# Antibody variants against molybdopterin synthase sulfur carrier subunit

The target is the molybdopterin synthase sulfur carrier subunit from Microbulbifer.

Target sequence: MVKVLFFARLRQQLGMGEMILEDFSGSLSELRKTLCEQHPDWSPHLQRDDIRMALNQELAETGAQVEAGDEVAFFPPVTGG

Starting antibody Fv, numbered sequentially along each chain: VH: QVQLQESGPGLVKPSETLSLTCTVSGFFLFISRIHWVRQAPGKGLEWLGVIDGDGFPYYNTPFTSRLTISVDTSKNQFSLKLSSVTAADTAVYYCARIKNFELDHWGQGTLVTVSS VL: EIVLTQSPDFQSVTPKEKVTITCRASQSIGKNLHWYQQKPDQSPKLLIKHASTLESGIPSRFSGSGSGTDFTLTINSLEAEDAATYYCQQEHGDRMTFGQGTKLEIK

Computed backbone of the complex, before any changes:
């Protein structure tokens, strides 16, 4: 089970701040792709190049591996808001 | 290293407002979530609420009319205010960081006594 | 709201015995159940996360099992320092609940 969090304007754009993926394992880029496949209306917001990612509350790159019990956060740049 | 530390007045008069701060370090505040939990003497743990560094709080139902939780990211501080206190609000108050689904780091707690 | 009910409320125990504490959830929570130890005048300490995963630094005599609604914390060969109060906890939809606690005392 992986917890996925959305902050700032992403929370508003996606209509939720948190979701749970029961059986996910893979990279952060694969996670983003999976979310957009499940929620096609999220793609314009979640697939932007400026979206930042964190794994277990630390900034992470798209190649970082996600395992059961992990927390992932997606958020826009904090400035220029 | 992750650190959380509660601070507050220790003694509050009935009907007044209890105010506490939780000063944090060692993690990214904006993407973190902090829970407040209290424990009356000799009693179990009671969840009060949660706030993220983005400033969105959620409160336990019995406290929705009296409880305010806030964050000041420039000071690395989370705050709790509980209004109209009675002797039933005497407790040790904790702030704790949630990681995934569990509270992995807790502050030391601060005792607040509500007495005349 | 998800209610967690622990059993027993209190147990008097002897060193080297095997001790079992249970936690029952009012609805299925998968493996999203976590155990804490609290000694007098101390903050709670995470022991077991996700029903069965031992937190770093916790002695191997502690173990957890279960999924769905029924969960168990086991202490194999109890030590005197294990006298404490134990809580189960879950988090769902930004809401958190704790069990009422189980106090272990040494005979």
């Amino acid at each position: 089970m992986v917890k996925v969090l959305f902050f700032a304007r992403l929370r508003q754009q996606l209509g939720m701040g948190e979701m749970i993926l029961e059986d996910f394992s893979g990279s952060l880029s694969e996670l983003r792709k999976t979310l957009c496949e499940q929620h096609p209306d999220w793609s314009p917001h979640l697939q932007r190049d400026d979206i930042r990612m964190a794994l277990n509350q630390e900034l992470a790159e798209t190649g970082a591996q996600v395992e059961a019990g992990d927390e992932v956060a997606f958020f826009p740049p904090v400035t220029g808001g | 290293q992750v650190q959380l530390q509660e601070s507050g007045p220790g003694l509050v008069k009935p009907s007044e407002t209890l105010s506490l701060t939780c000063t944090v370090s060692g993690f990214f505040l904006f993407i973190s979530r902090i829970h407040w939990v209290r424990q009356a003497p000799g009693k179990g743990l009671e969840w009060l609420g949660v706030i993220d560094g983005d400033g969105f709080p959620y409160y336990n139902t019995p406290f929705t009319s009296r409880l305010t939780i806030s964050v000041d990211t420039s000071k690395n501080q989370f705050s709790l205010k509980l209004s109209s206190v009675t002797a039933a609000d005497t407790a040790v108050y904790y702030c704790a960081r949630i990681k995934n689904f569990e509270l992995d780091h807790w502050g030391q707690g601060t005792l607040v006594t509500v007495s005349s | 709201e998800i209610v967690l009910t622990q059993s027993p409320d209190f147990q008097s125990v002897t060193p080297k015995e095997k001790v079992t504490i249970t936690c029952r959830a009012s609805q299925s929570i998968g493996k999203n159940l976590h155990w804490y130890q609290q000694k007098p005048d101390q903050s709670p300490k995470l022991l077991i996360k996700h029903a069965s995963t031992l937190e770093s630094g916790i002695p191997s005599r502690f173990s957890g099992s279960g999924s769905g609604t029924d969960f168990t914390l086991t202490i194999n060969s109890l030590e005197a320092e294990d006298a404490a109060t134990y809580y189960c906890q879950q988090e769902h939809g930004d809401r958190m609940t704790f069990g009422q606690g189980t106090k272990l005392e040494i005979k």

All structures here are predicted, and every outcome is computed from them rather than measured.

## Step 1: H:D52E

The starting design is the first template; its heavy and light chain residues carry H: and L:, while target residues have no prefix. In CDR-H2, H:D52 rests against F7 and forms a salt bridge with R11. What does a longer acid do?

Result: The variant ranks about the same, so the template stays. Glutamate keeps the salt bridge and loses F7, suggesting that this contact with the ring matters little.

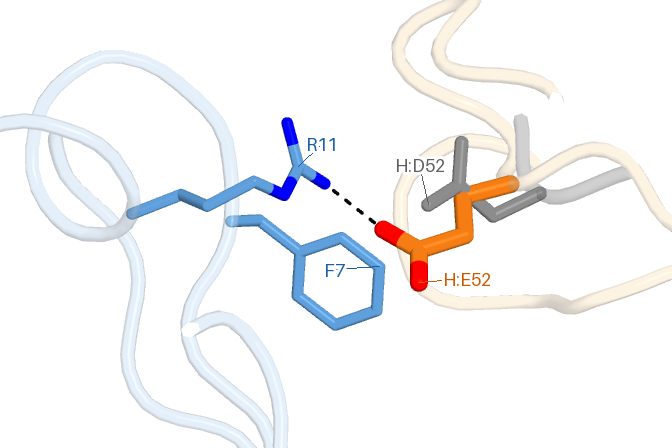
H:D52E, with the old side chain in gray, the new one in orange, and target F7 and R11 in blue. Here and below, any dashes link polar atoms that lie close in one sampled model; the text goes by what most predictions agree on, which may be fewer bonds.

## Step 2: H:N100A

H:N100 in CDR-H3 hydrogen-bonds through its backbone to K3 and E71, bonds to the G69 backbone, and lies against D70 and E71. How does alanine compare?

Result: It ranks far better and becomes the template. The backbone bonds and E71 contact remain, while G69 and D70 drop away. Asparagine's amide may cost more to strip of water than its hydrogen bond repays.

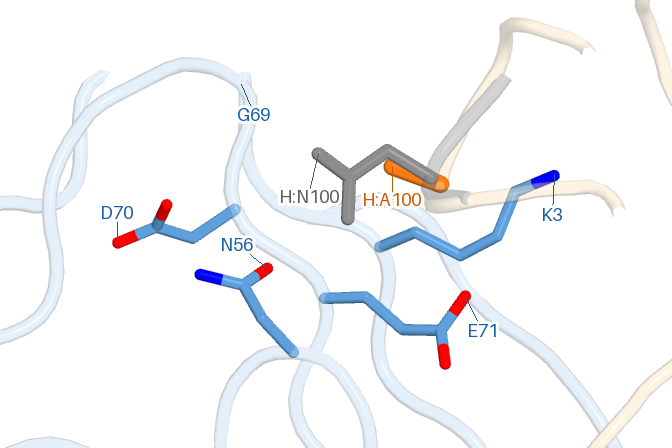
H:N100A beside target K3, N56, G69, D70 and E71.

## Step 3: H:I31V

In CDR-H1, H:I31 sits against F7, Q57 and F75. Does removing one carbon matter?

Result: The ranking hardly moves, and isoleucine stays. Valine meets the same residues plus A73, while H:R97 loses a hydrogen bond to Q57. Either branched side chain seems to suit this largely nonpolar patch.

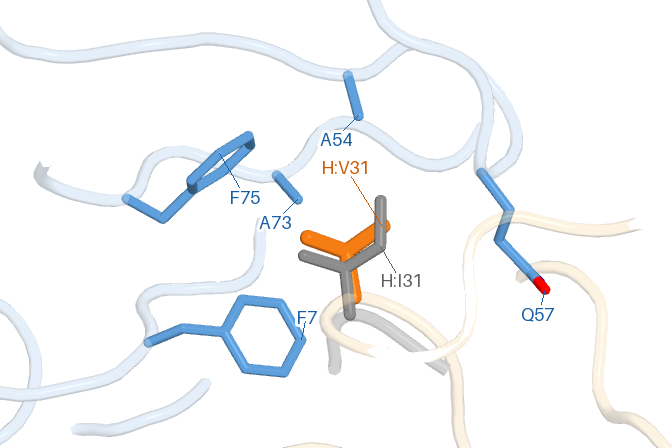
H:I31V among target F7, A54, Q57, A73 and F75.

## Step 4: H:F56E

The ring of H:F56 in CDR-H2 lies against R11. What happens with an acid beside that arginine?

Result: Predicted binding is essentially unchanged, and the template stands. Glutamate only grazes R11, forming no salt bridge. Elsewhere, H:D54 settles against R11 and H:R33 loses its salt bridge to E18. The ring appears dispensable.

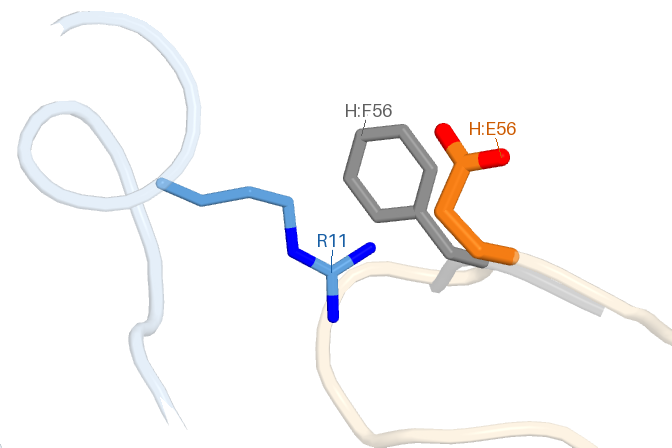
H:F56E beside target R11.

## Step 5: H:I98S

H:I98 in CDR-H3 hydrogen-bonds to Q57 through its backbone. How does a small polar side chain fare here?

Result: Serine underperforms in silico and is set aside. The backbone bond survives and H:I31 gains contact with A54, so the contacts do not explain the decline. Isoleucine may support the loop's shape.

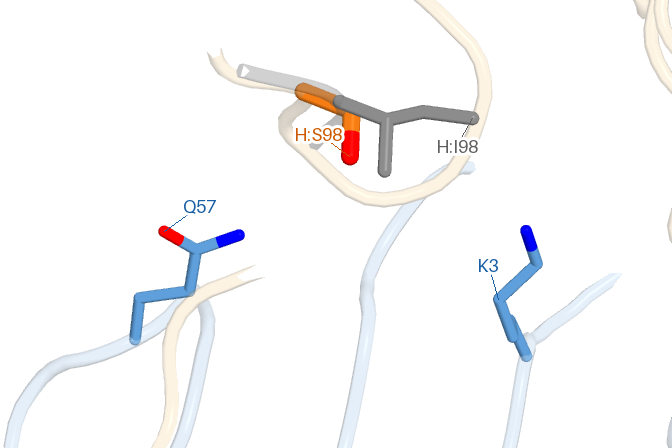
H:I98S with target K3 and Q57.

## Step 6: L:D94M

L:D94 in CDR-L3 sits near E18, which is also negatively charged. What follows from replacing it with methionine?

Result: The replacement is predicted to strengthen binding and joins the template. Methionine rests against E18, probably exchanging repulsion for a useful contact. H:D54 also moves against R11, while H:R33 loses its E18 salt bridge and H:R97 its hydrogen bond to Q57.

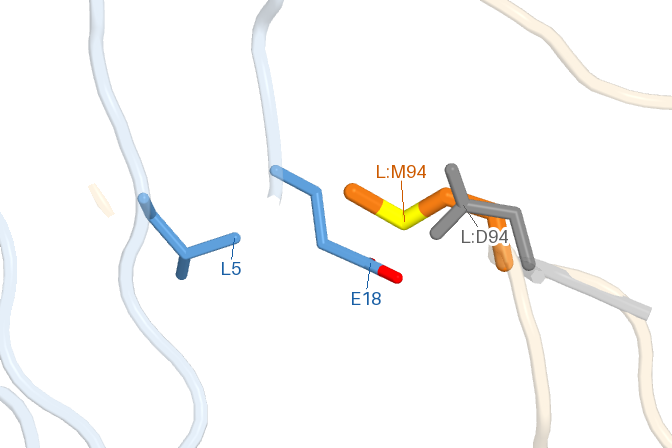
L:D94M near target L5 and E18.

## Step 7: H:R33L

H:R33 in CDR-H1 touches L5 and forms a salt bridge with E71, but lies near the positive K3. How does uncharged leucine compare?

Result: It ranks far worse, so arginine stays. Leucine only brushes L5 and F7, and close contact is lost between H:F28 and F75 and between H:D54 and R11. Arginine's reach and pairing with E71 likely outweigh any repulsion from K3.

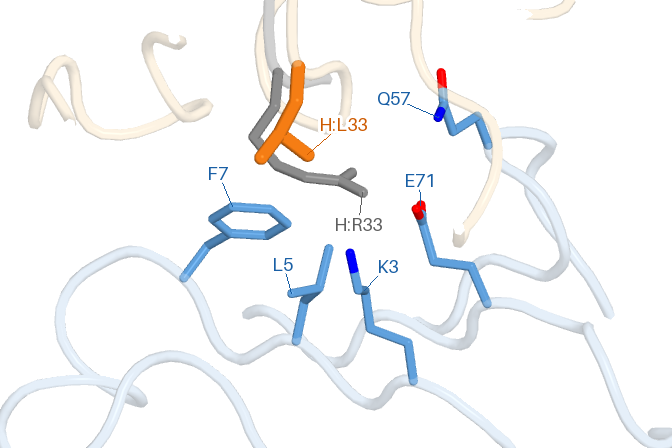
H:R33L among target K3, L5, F7, Q57 and E71.

## Step 8: H:F56W

H:F56 still leans on R11. Does a larger ring change anything?

Result: Tryptophan performs about like phenylalanine in silico and is not kept. It maintains the R11 contact, though H:D54 sits less snugly against that arginine. Extra ring area seems to offer no net benefit.

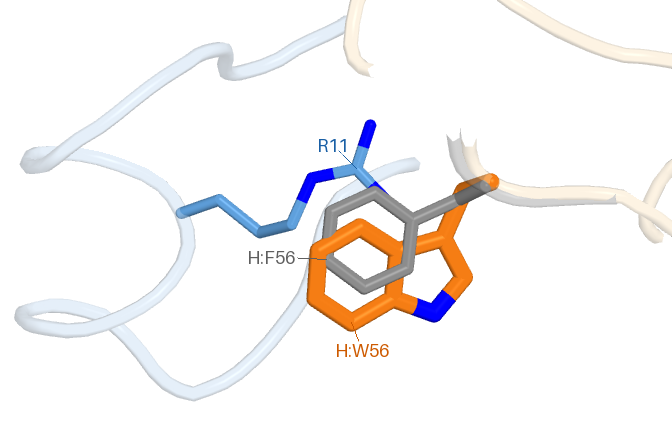
H:F56W next to target R11.

## Step 9: H:D52S

H:D52 contacts F7 and pairs with the charge of R11. What happens with small, neutral serine?

Result: The variant ranks better and becomes the template. Serine hydrogen-bonds to R11 and leaves F7, while H:D54 lies less closely against R11 but keeps its salt bridge. Since aspartate and glutamate rank alike here, the gain may come from removing a negative charge beside H:D54.

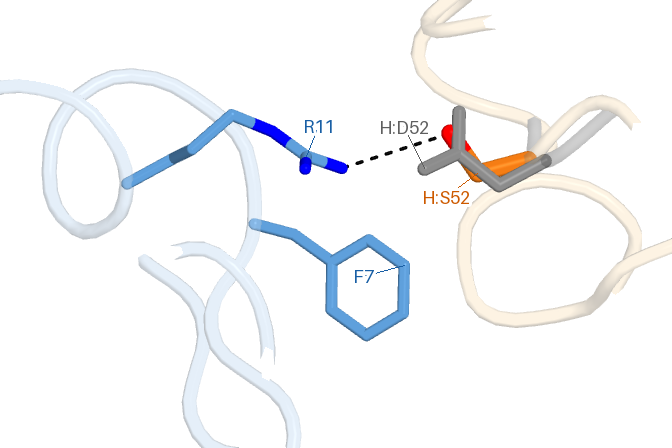
H:D52S with target F7 and R11.

## Step 10: H:F56L

With serine now nearby, H:F56 continues to touch R11. How does nonaromatic leucine fare?

Result: The two rank about level, leaving the template unchanged. Leucine also contacts R11; H:F30 gains F75, and H:S52 loses its hydrogen bond. With glutamate and tryptophan also tolerated, this position looks permissive.

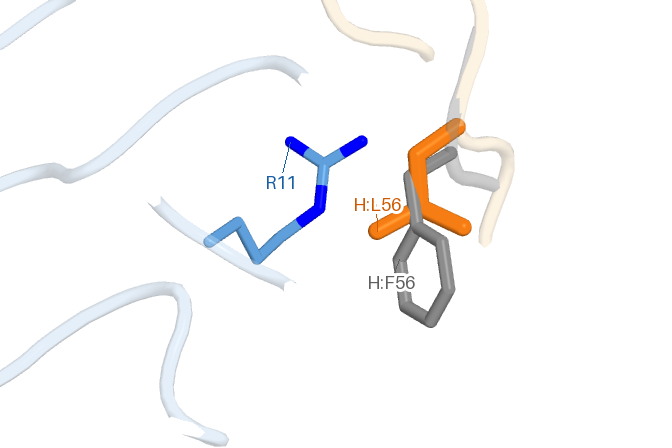
H:F56L alongside target R11.

## Step 11: H:A100P

H:A100 lies against E71, and its backbone hydrogen-bonds to K3 and E71. What does rigid proline do to this arrangement?

Result: Proline is predicted to weaken binding greatly, and alanine stays. It still touches E71, but the backbone bonds vanish, probably because proline lacks an amide hydrogen and constrains the loop. Among other shifts, L:H50 leaves G69 and H:S52 loses its bond to R11.

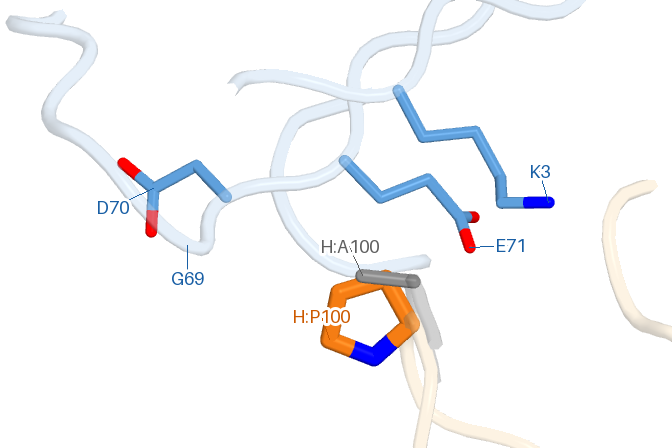
H:A100P beside target K3, G69, D70 and E71.

## Step 12: H:S32D

H:S32 in CDR-H1 hydrogen-bonds to Q57. How does aspartate serve in that role?

Result: This replacement is expected to hurt and is left out. The Q57 bond persists, H:F30 gains F75, and H:S52 trades its R11 bond for contact with F7. These shifts give no clear cause, though partly burying a charge beside a neutral partner may be costly.

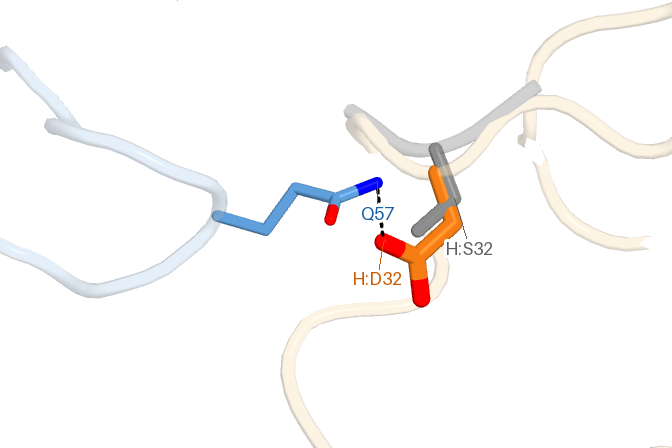
H:S32D with target Q57.

## Step 13: H:D54Y

H:D54 in CDR-H2 touches F7, hydrogen-bonds to the A8 backbone and forms a salt bridge with R11. What does tyrosine change?

Result: It underperforms by a wide margin in silico, so aspartate remains. The ring lies against F7 and A8, but the hydrogen bond and salt bridge disappear, as does the H:S52 bond to R11. Nonpolar contact apparently cannot replace this polar network.

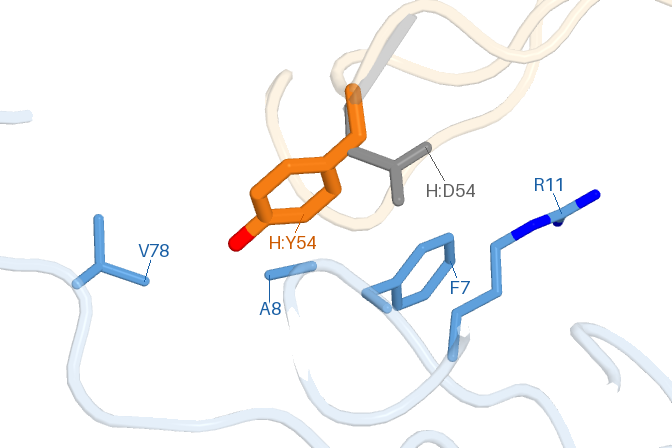
H:D54Y among target F7, A8, R11 and V78.

## Step 14: L:I29L

L:I29 in CDR-L1 makes only glancing contact with M1. Does moving its branch point matter?

Result: Little change in binding is predicted, and the template holds. Leucine likewise skims M1, consistent with a conservative replacement at the rim.

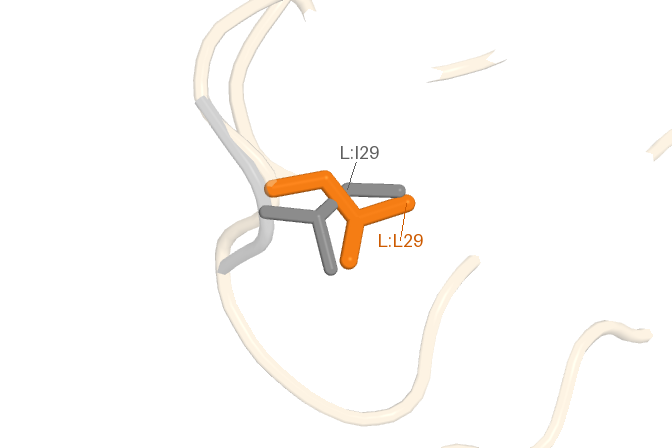
L:I29L, with no target residue near enough to be drawn.

## Step 15: H:Y58H

H:Y58 in CDR-H2 just reaches R11. How does histidine's smaller ring compare?

Result: It ranks about the same and is not adopted. Histidine has no consistent target contact, and H:R33 no longer sits near K3. Tyrosine's light touch on R11 probably contributes little.

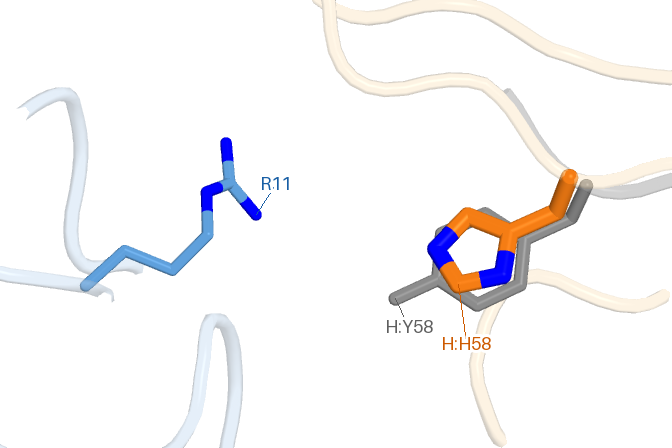
H:Y58H with target R11.

## Step 16: H:F101T

H:F101 in CDR-H3 lies across M1, K3 and I20. What happens when threonine takes its place?

Result: The ranking is much the same, and phenylalanine stays. Threonine only grazes K3 and, among other shifts, H:A100 loses its backbone bond to K3 and H:S52 its bond to R11. The contacts do not explain why these losses are tolerated.

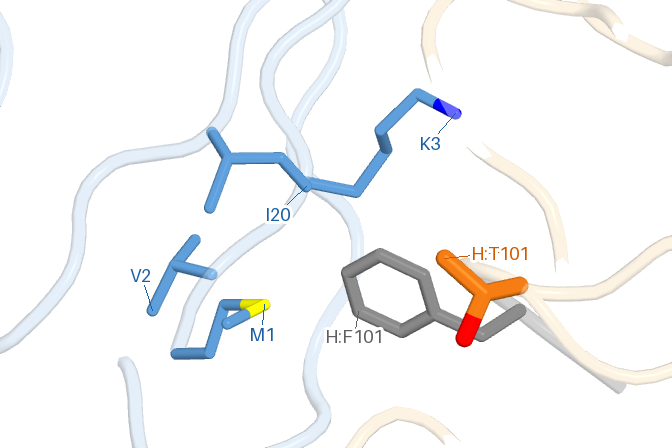
H:F101T near target M1, V2, K3 and I20.

## Step 17: H:A100Q

H:A100 meets K3 and E71 through backbone bonds and nestles against E71. How does a long polar side chain fare?

Result: Glutamine ranks worse, so alanine is retained. It preserves the backbone bonds and adds hydrogen bonds to N56 and the G69 backbone. L:H50 loses G69, while H:F30 gains F75 and H:S52 gains F7. As with asparagine, accommodating an amide may cost more than its bonds return.

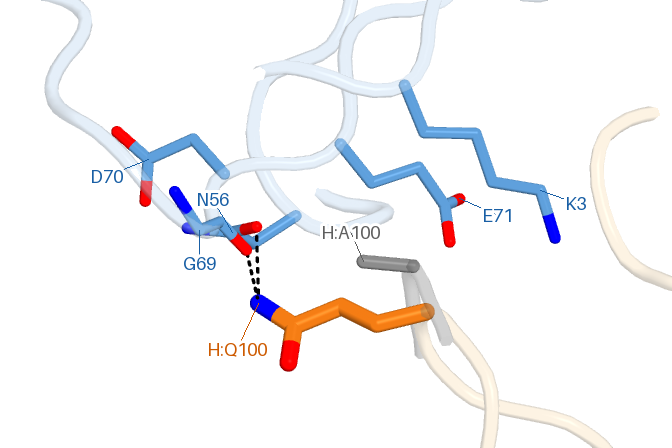
H:A100Q beside target K3, N56, G69, D70 and E71.

## The design with H:D52S, H:N100A and L:D94M

The best design carries these three replacements. It ranks far better than the start, and its interface is predicted with confidence.

Final sequence: VH: QVQLQESGPGLVKPSETLSLTCTVSGFFLFISRIHWVRQAPGKGLEWLGVISGDGFPYYNTPFTSRLTISVDTSKNQFSLKLSSVTAADTAVYYCARIKAFELDHWGQGTLVTVSS VL: EIVLTQSPDFQSVTPKEKVTITCRASQSIGKNLHWYQQKPDQSPKLLIKHASTLESGIPSRFSGSGSGTDFTLTINSLEAEDAATYYCQQEHGMRMTFGQGTKLEIK

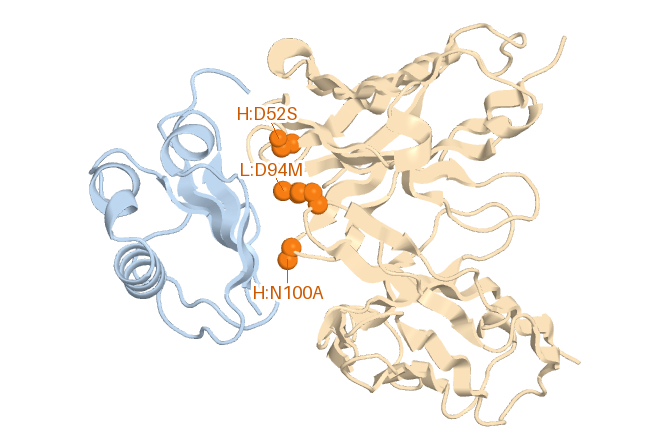
The whole final complex, with the target in pale blue, the binder in pale orange, and side chains that differ from the start as orange spheres.

## What this target wants from a binder

The predictions favor two charged anchors: arginine at H:33, reaching L5 and E71, and aspartate at H:54, engaging R11 and the A8 backbone. At H:100 they favor alanine, whose backbone can bond to K3 and E71, over proline or an amide side chain.

Around Q57, they prefer serine to aspartate at H:32 and isoleucine to serine at H:98. Either isoleucine or valine at H:31 covers the F7 and F75 patch. Neutral residues rank above aspartate at H:52, where serine meets R11, and at L:94, where methionine meets E18. Positions H:56, H:58, H:101 and L:29 tolerate the replacements tried.

The predictions argue against trading the charged anchors for hydrophobic bulk, placing an acid near E18, or assuming that extra hydrogen bonds make a better design.